A nanobody against a phage tail assembly protein

The starting design is a nanobody (VHH) that sits against a phage tail assembly protein mainly through its CDR2 and one face of its framework. All structures and binding outcomes described here are predictions from a modelled interface, not measurements.

Target sequence: MPEKIVKLSRKYEFPGGDPFDEVRLRPPTYKEIFMDGIGEPRETHLVAGQPMVVTHYEAIDRHLINICQSPRYDALSALEAHDAIDVAEAVCDFFMRQPELHKPST

Starting nanobody: EVQLVESGGGVVQPGRSLRLSCAASGFTFSSYSMHWVRQAPGKGLEWIGNINTRRIISYNPSLKSLVTISRDDSTNTLYLQMNSLRAEDTAIYYCAREDPSDGILDYWGKGTLVTVSS

Predicted complex (target, then binder):
């Protein structure tokens, strides 16, 4: 499972660290997901035949504590809302299937 | 008609850098995750990385220090910057579009050849 990099909309500064314009995340581990019980950050349920998406922002944050490689986790408190949501989306993206490589003939 | 056209390949010396481009047409480029994949002579396909519609970038762990993926949605162009090239980076480099419904790479370019040779 590859690392993910989130390019931010601007450069941020946070006391005690270098300025940053990206967030680098490693994949969550089996231990973090299951043994520590953090779980999946996003679920889709059918309610009366309609999809309902539930996003567990507490789970996302718990994952970020473990998986944020740069900047330090506490620097994420400086992010504007749209950049923070992009980081949350990257956490969810780790739980999606990787594409299989199959090049078409033509 | 969906088209992806890679360019920027050629013969380069070891240690040099090269930037590849992938020009997209026939679809709403900004709505799709895009991938780079390479194939060295006599080898299978090797995934390089992707960039999605929200600027989330993933790299093959073995290549992450050597490559940078970016996109320009205003020009419908995907980029691959490669640095410190080695002979083992000799390959055909493809760009590919990800179908959001199943995650399969449904359209590929014809590729651009990069040869790293002294």

Residues are numbered sequentially along each chain, not by an antibody scheme. In CDR2, Arg55 and Ile57 form backbone hydrogen bonds with Lys7 and Ile5 of a target strand, while Arg54 and Ile56 reach a target helix bearing Asp86, Glu89 and Ala90. Framework residues Val37, Leu45 and Trp47 gather around Leu101 in a target loop. Along that loop, the binder's Trp108 lies against His102, Lys103 and Pro104, and its Leu105 against Pro99. Each variant is compared with the template, the best design so far, and all substitutions are in the binder.

The first variant is Arg55→His. Besides pairing with the backbone of target Lys7, the arginine rests against that residue and forms salt bridges with target Asp83 and Asp86. The substitution is expected to reduce affinity. No reliable pose emerges, but histidine plausibly gives up the salt bridges without offering enough surface in return.

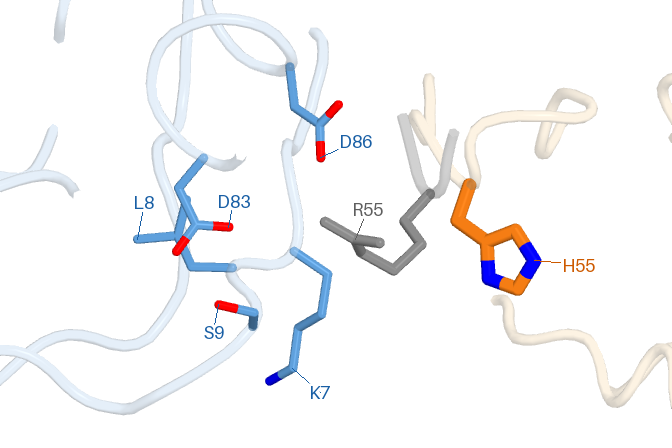
Arg55→His, with the old side chain in gray, the new one in orange and target residues, including Lys7, Asp83 and Asp86, in blue. In every panel, a dashed line is a polar contact in that particular model; the text counts only contacts that most of the models share.

Arg55→Trp replaces the same salt-bridging arginine with a large aromatic residue. This variant far outperforms the starting design in silico and becomes the template. Trp55 keeps the backbone hydrogen bond and the packing with target Lys7, although both salt bridges disappear. A broad ring against the lysine's aliphatic stem may be worth more than ion pairs, which must compete with water.

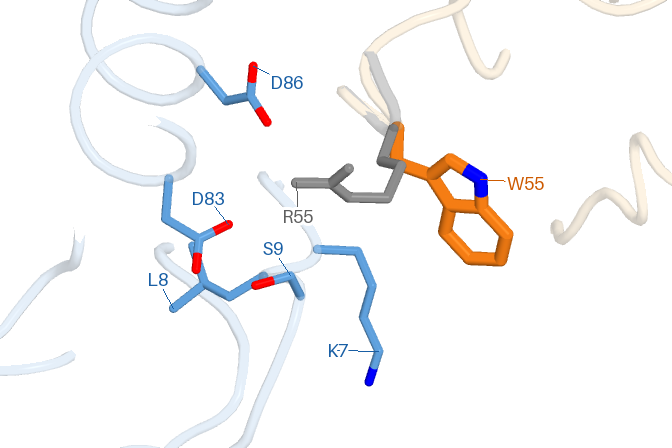
Arg55→Trp beside target Lys7, Asp83 and Asp86.

Arg54→Gly removes the neighbouring CDR2 side chain, which lies against Asp86 and Glu89 of the target helix and forms a salt bridge with Asp86. The change is predicted to be strongly deleterious. The binder cannot be placed with confidence. Glycine can supply neither charge nor side-chain packing, and it may also loosen the loop.

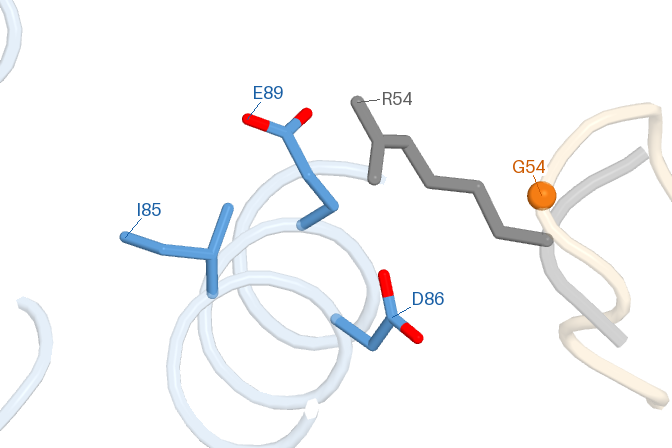
Arg54→Gly facing target Ile85, Asp86 and Glu89.

Further along CDR2, Ser58→Asp puts a carboxylate in place of a serine that hydrogen-bonds to target Lys4. Predicted affinity falls sharply. Although an acid beside a lysine looks complementary, the variant has no dependable pose. The site may be too confined for a larger, strongly hydrated group, and target Glu3 is also nearby.

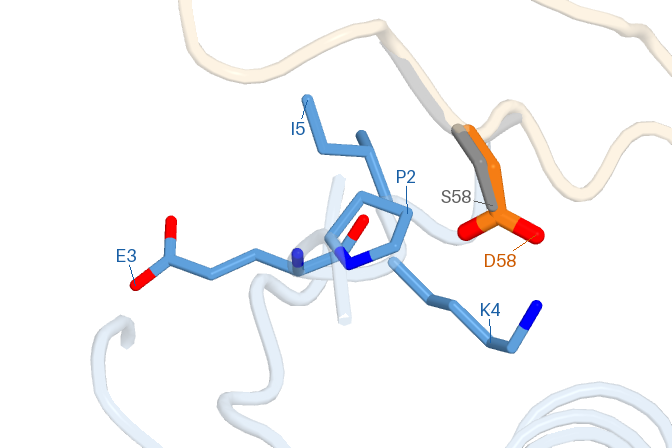
Ser58→Asp laid onto the template's pose, with target Pro2, Glu3, Lys4 and Ile5.

Trp55→Glu exchanges the ring lying against target Lys7 for a side chain opposite in charge to the lysine. It underperforms the template by a wide margin in silico, and its binding geometry is uncertain. Loss of the broad packing surface is a likely cause, perhaps compounded by repulsion from target Asp83 and Asp86.

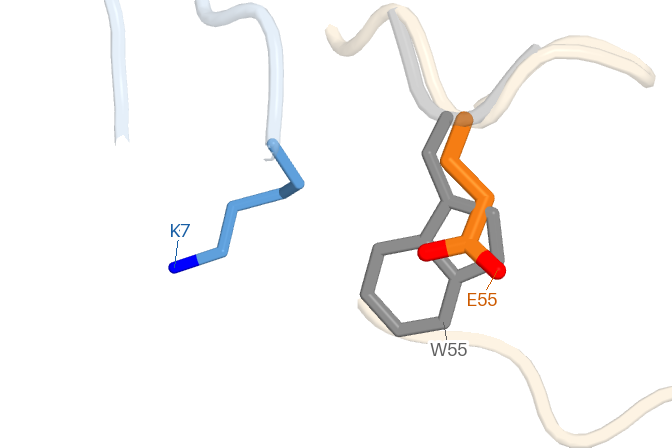
Trp55→Glu next to target Lys7.

With Arg54→His, an imidazole replaces the arginine that spans target Asp86 and Glu89. The substitution is predicted to be deleterious. His54 still contacts Asp86 and hydrogen-bonds to it, but the salt bridge and the contact with Glu89 are gone. The shorter, mostly neutral side chain appears to do only part of the arginine's work.

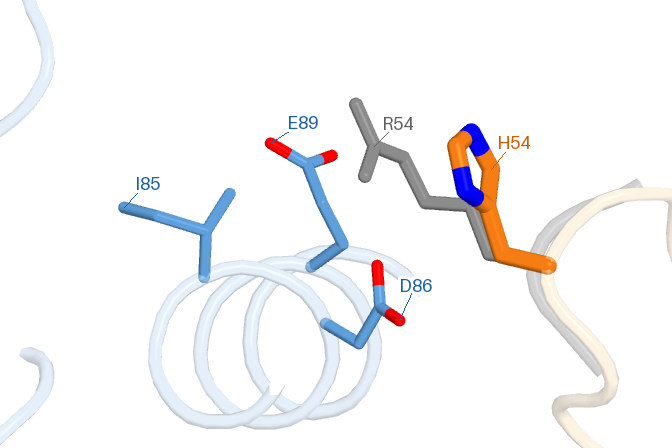
Arg54→His with target Ile85, Asp86 and Glu89.

Ser58→Met trades the small hydrogen-bonding partner of target Lys4 for a long nonpolar residue. It is expected to reduce affinity greatly. There is no trustworthy pose to inspect, but the missing hydroxyl and the added bulk could both count against it so close to the target strand.

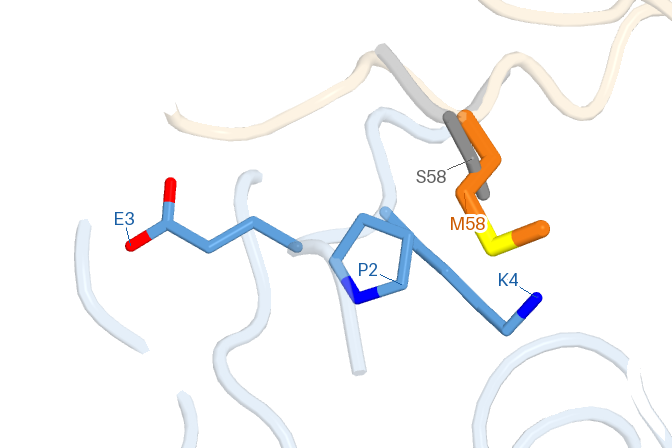
Ser58→Met near target Pro2, Glu3 and Lys4.

Ile56→Lys alters the CDR2 residue that sits between the target's strand and helix, touching Lys4, Glu89 and Ala90. The predicted effect is strongly deleterious, and no well-defined complex results. Isoleucine probably fits against the alanine and the nonpolar stems of the two charged residues, where an ammonium group would be costly to shield from water.

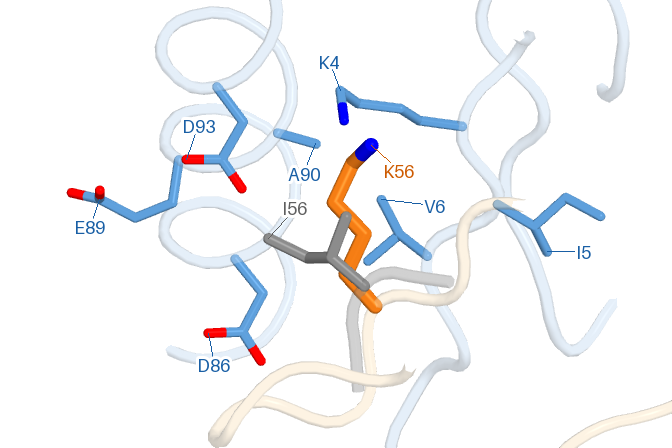
Ile56→Lys laid onto the template's pose, among target residues including Lys4, Val6, Glu89 and Ala90.

Ile56→His offers a compact polar ring to the same patch of target Lys4, Glu89 and Ala90. In silico, the variant falls far below the template. Its contacts cannot be assigned reliably, but a flat, polar imidazole is presumably a poor substitute for a branched hydrocarbon here.

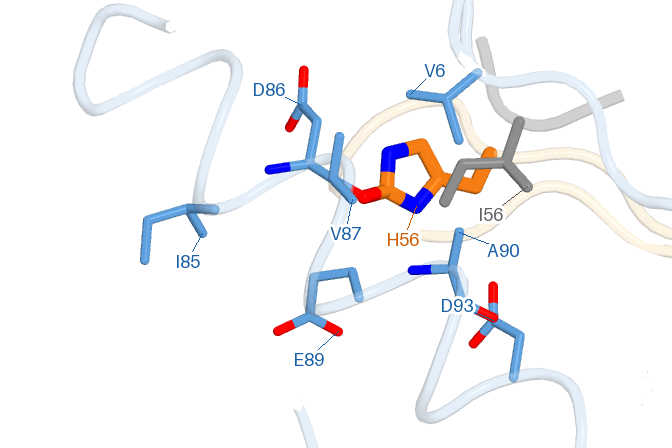
Ile56→His with target Val6, Asp86, Glu89 and Ala90 among its surroundings.

Ile56→Arg replaces that isoleucine, wedged between strand and helix, with a long cation that could in principle reach the helix's acidic residues. A large loss of affinity is predicted, again without a settled pose. Taken together, lysine, histidine and arginine suggest that this position depends on nonpolar fit despite the charges around it.

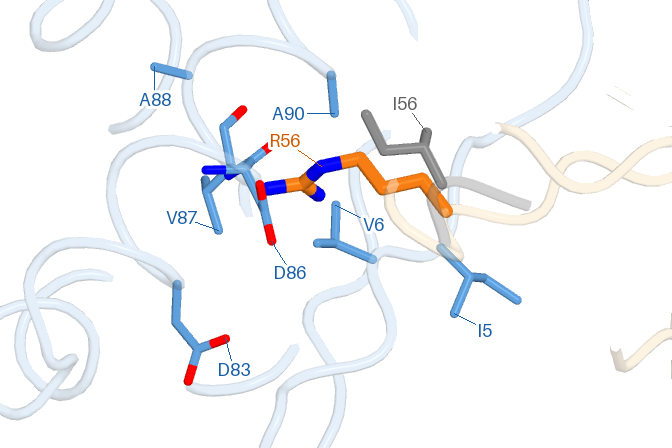
Ile56→Arg laid onto the template's pose, near target residues including Val6, Asp83, Asp86 and Ala90.

Arg54→Lys conserves the positive charge of the residue that pairs with target Asp86 and leans on Glu89. The variant underperforms severely in silico, and its placement is unresolved. Charge alone seems insufficient: the arginine's reach and its flat guanidinium group, with several hydrogen-bond donors, may be what suits this helix.

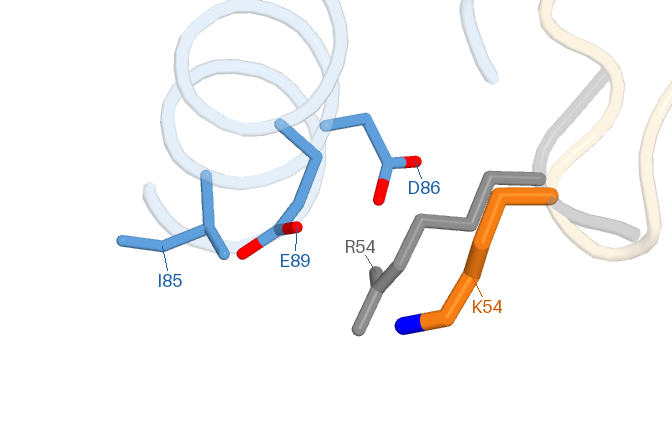
Arg54→Lys opposite target Ile85, Asp86 and Glu89.

Ser58→Thr adds a methyl group to the serine that hydrogen-bonds to target Lys4. It is expected to reduce affinity substantially. Thr58 keeps the hydrogen bond and presses against target Pro2 and Lys4, while elsewhere the binder's His35 loses contact with target Pro99. Even a little extra bulk may shift the way the nanobody sits.

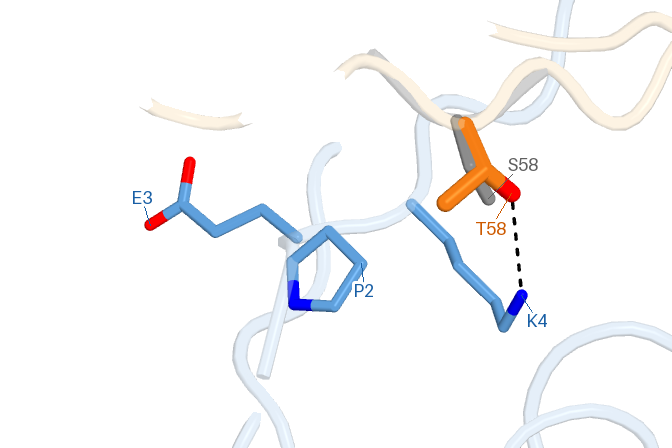
Ser58→Thr beside target Pro2, Glu3 and Lys4.

In CDR3, Gly103→Glu gives a side chain to a position that only grazes Pro99 and Glu100 of the target loop. The substitution is predicted to be beneficial and joins Trp55 in the template. Glu103 itself makes only glancing contact with target Met96, Arg97, Pro99 and Glu100, but the binder's Glu98 now rests against Pro99. The gain may reflect a better-seated CDR3, or loose attraction to Arg97.

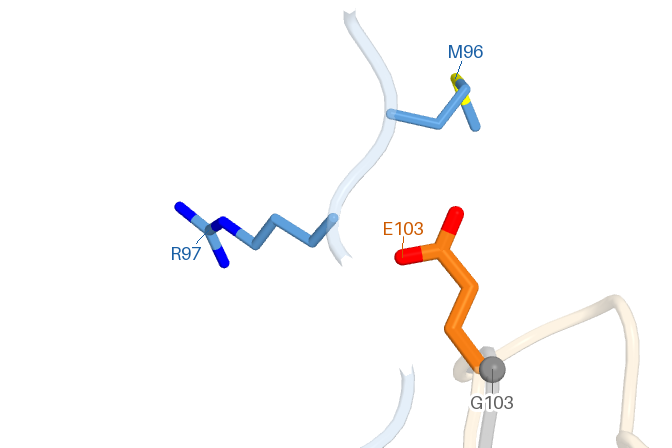
Gly103→Glu with target Met96 and Arg97.

Asp102→Gly removes the adjacent CDR3 side chain, which has no persistent contact with the target. This is expected to enhance affinity, and it is carried forward. Gly102 merely brushes target Arg97, Gln98 and Pro99, but the binder's Glu103 gains a backbone-to-backbone hydrogen bond with target Glu100. Glycine's conformational freedom probably lets the two loops align.

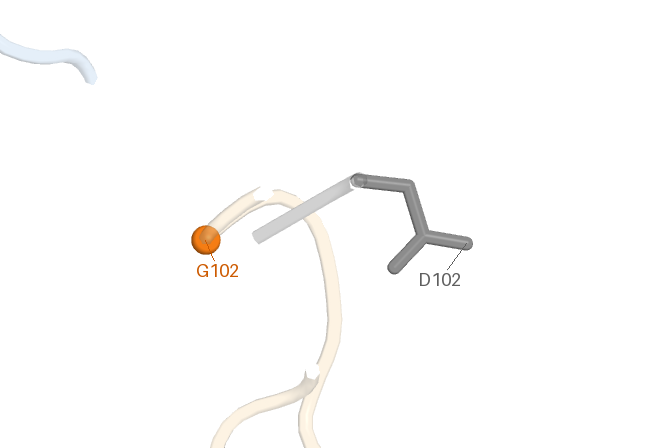
Asp102→Gly, with the previous binder laid onto the new pose and no target residue close enough to draw.

Arg54→Lys is now made in the template carrying both CDR3 substitutions, where the arginine still contacts target Glu89 and forms its salt bridge with Asp86. The change is predicted to be highly deleterious. Lys54 hardly reaches either acid, and the binder's Ile56 loses a contact with target Val6. This supports the inference that arginine helps hold CDR2 in place in a way lysine cannot.

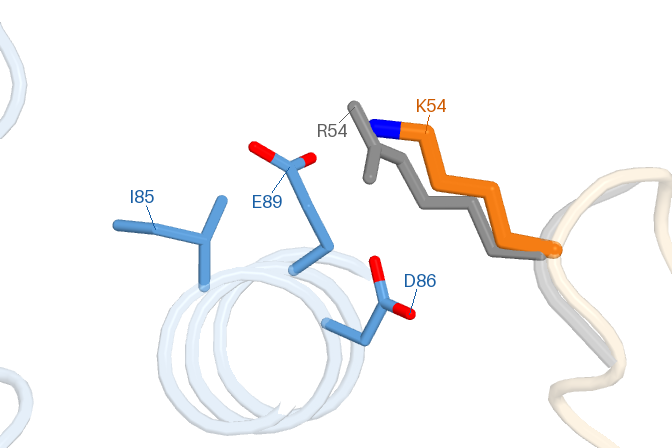
Arg54→Lys alongside target Ile85, Asp86 and Glu89.

His35→Asp changes a CDR1 residue that lies against Pro99 in the target loop. Computed affinity drops steeply. Asp35 retains only a marginal contact with the proline, and the binder's Lys64 comes near the like-charged target Arg24. A short carboxylate is probably a poor partner for the nonpolar proline ring.

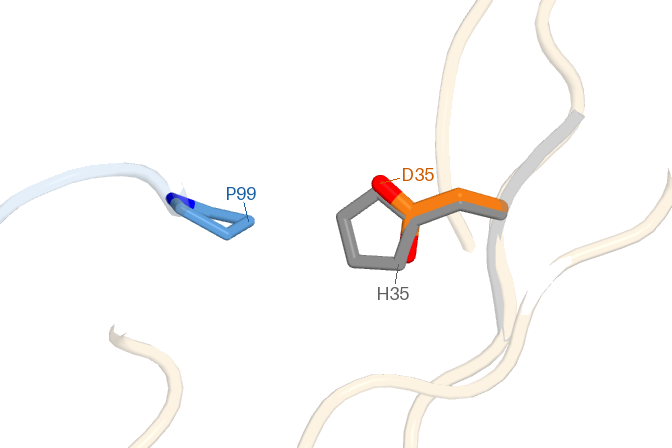
His35→Asp next to target Pro99.

Thr53→His affects a CDR2 position that makes no lasting contact with the target. The variant outperforms the template in silico and takes its place. His53 has no steady partner on the target either, so the contacts do not explain the gain.

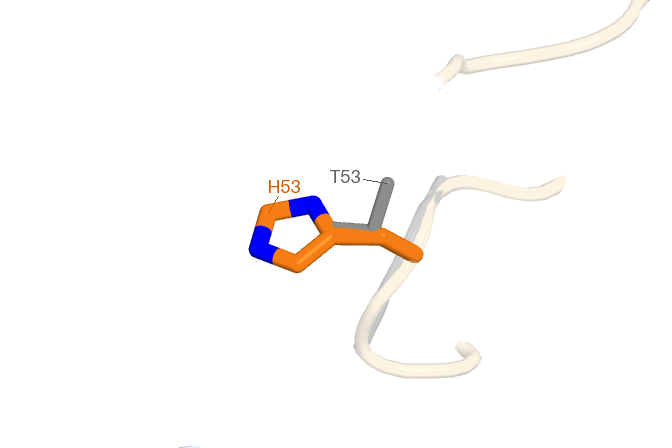
Thr53→His, with no target residue near enough to be shown.

Trp55→His puts a smaller aromatic ring at the position that lies against target Lys7 and pairs with its backbone. It is expected to reduce affinity markedly. His55 only skims target Ile5, Val6 and Lys7, and the backbone hydrogen bond is lost, although the binder's Ile57 picks up contact with Lys7. A large side chain seems to help keep this segment seated along the strand, and aromatic character alone does not appear sufficient.

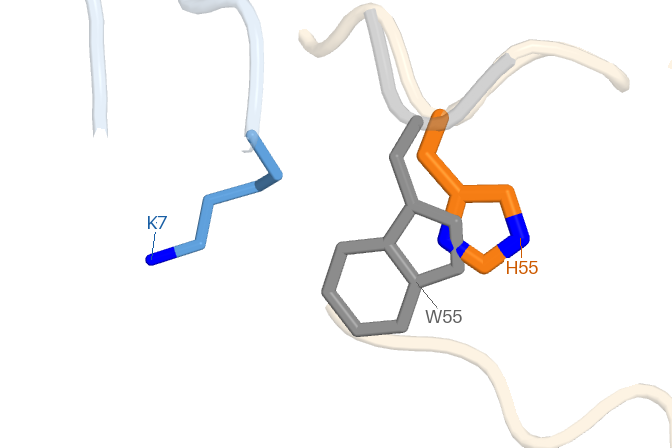
Trp55→His beside target Lys7.

Ser58→Thr is made in the current template, in which the serine touches target Pro2 and hydrogen-bonds to Lys4. The variant underperforms in silico, though by less than the same substitution did earlier. Thr58 preserves both interactions and adds packing against Lys4. No lost contact accounts for the result, but crowding would agree with the other substitutions at this position.

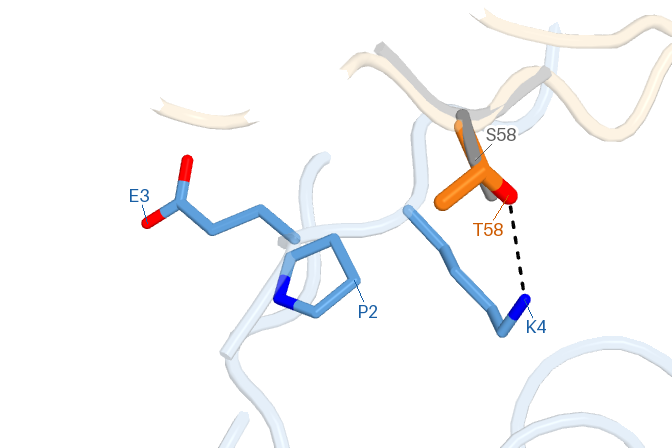
Ser58→Thr with target Pro2, Glu3 and Lys4.

The best design of the series carries Thr53→His + Arg55→Trp + Asp102→Gly + Gly103→Glu. It far outperforms the starting design in silico, and its interface is modelled with confidence.

Final nanobody: EVQLVESGGGVVQPGRSLRLSCAASGFTFSSYSMHWVRQAPGKGLEWIGNINHRWIISYNPSLKSLVTISRDDSTNTLYLQMNSLRAEDTAIYYCAREDPSGEILDYWGKGTLVTVSS

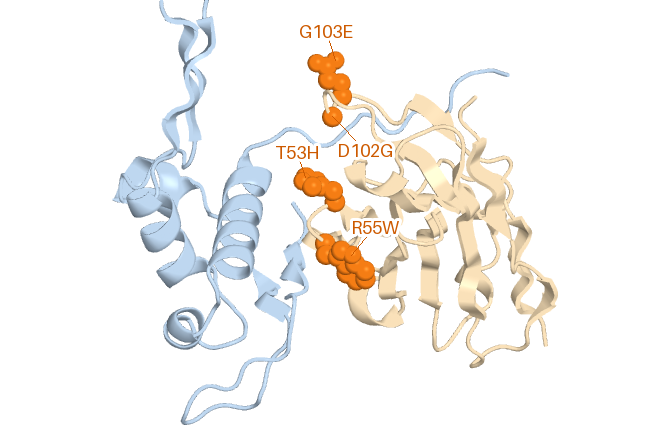
The final complex, with the target in pale blue, the binder in pale orange and the side chains that differ from the start as orange spheres.

Against this target, the predictions favor a binder whose CDR2 pairs with the strand backbone at Ile5 and Lys7 while also engaging the neighbouring helix. The preferred binder residues are arginine at 54 for target Asp86 and Glu89, a broad tryptophan at 55 for Lys7, nonpolar isoleucine at 56 among Lys4, Val6, Glu89 and Ala90, and a small serine at 58 for Pro2 and Lys4. Histidine is favored over threonine at 53, for no evident structural reason.

At the target loop, the favored binder keeps its hydrophobic framework contacts with Leu101 through Pro104, which no variant tests. It surrounds target Pro99 with His35, Glu98 and Leu105, and combines a flexible Gly102 with Glu103, whose backbone bonds to target Glu100. The predictions disfavor shortening binder positions 54 or 55, making 56 polar or charged, enlarging 58, and placing aspartate at 35. Above all, they argue against choosing a side chain only because an opposite charge lies nearby, since shape and packing appear to matter more across much of this surface.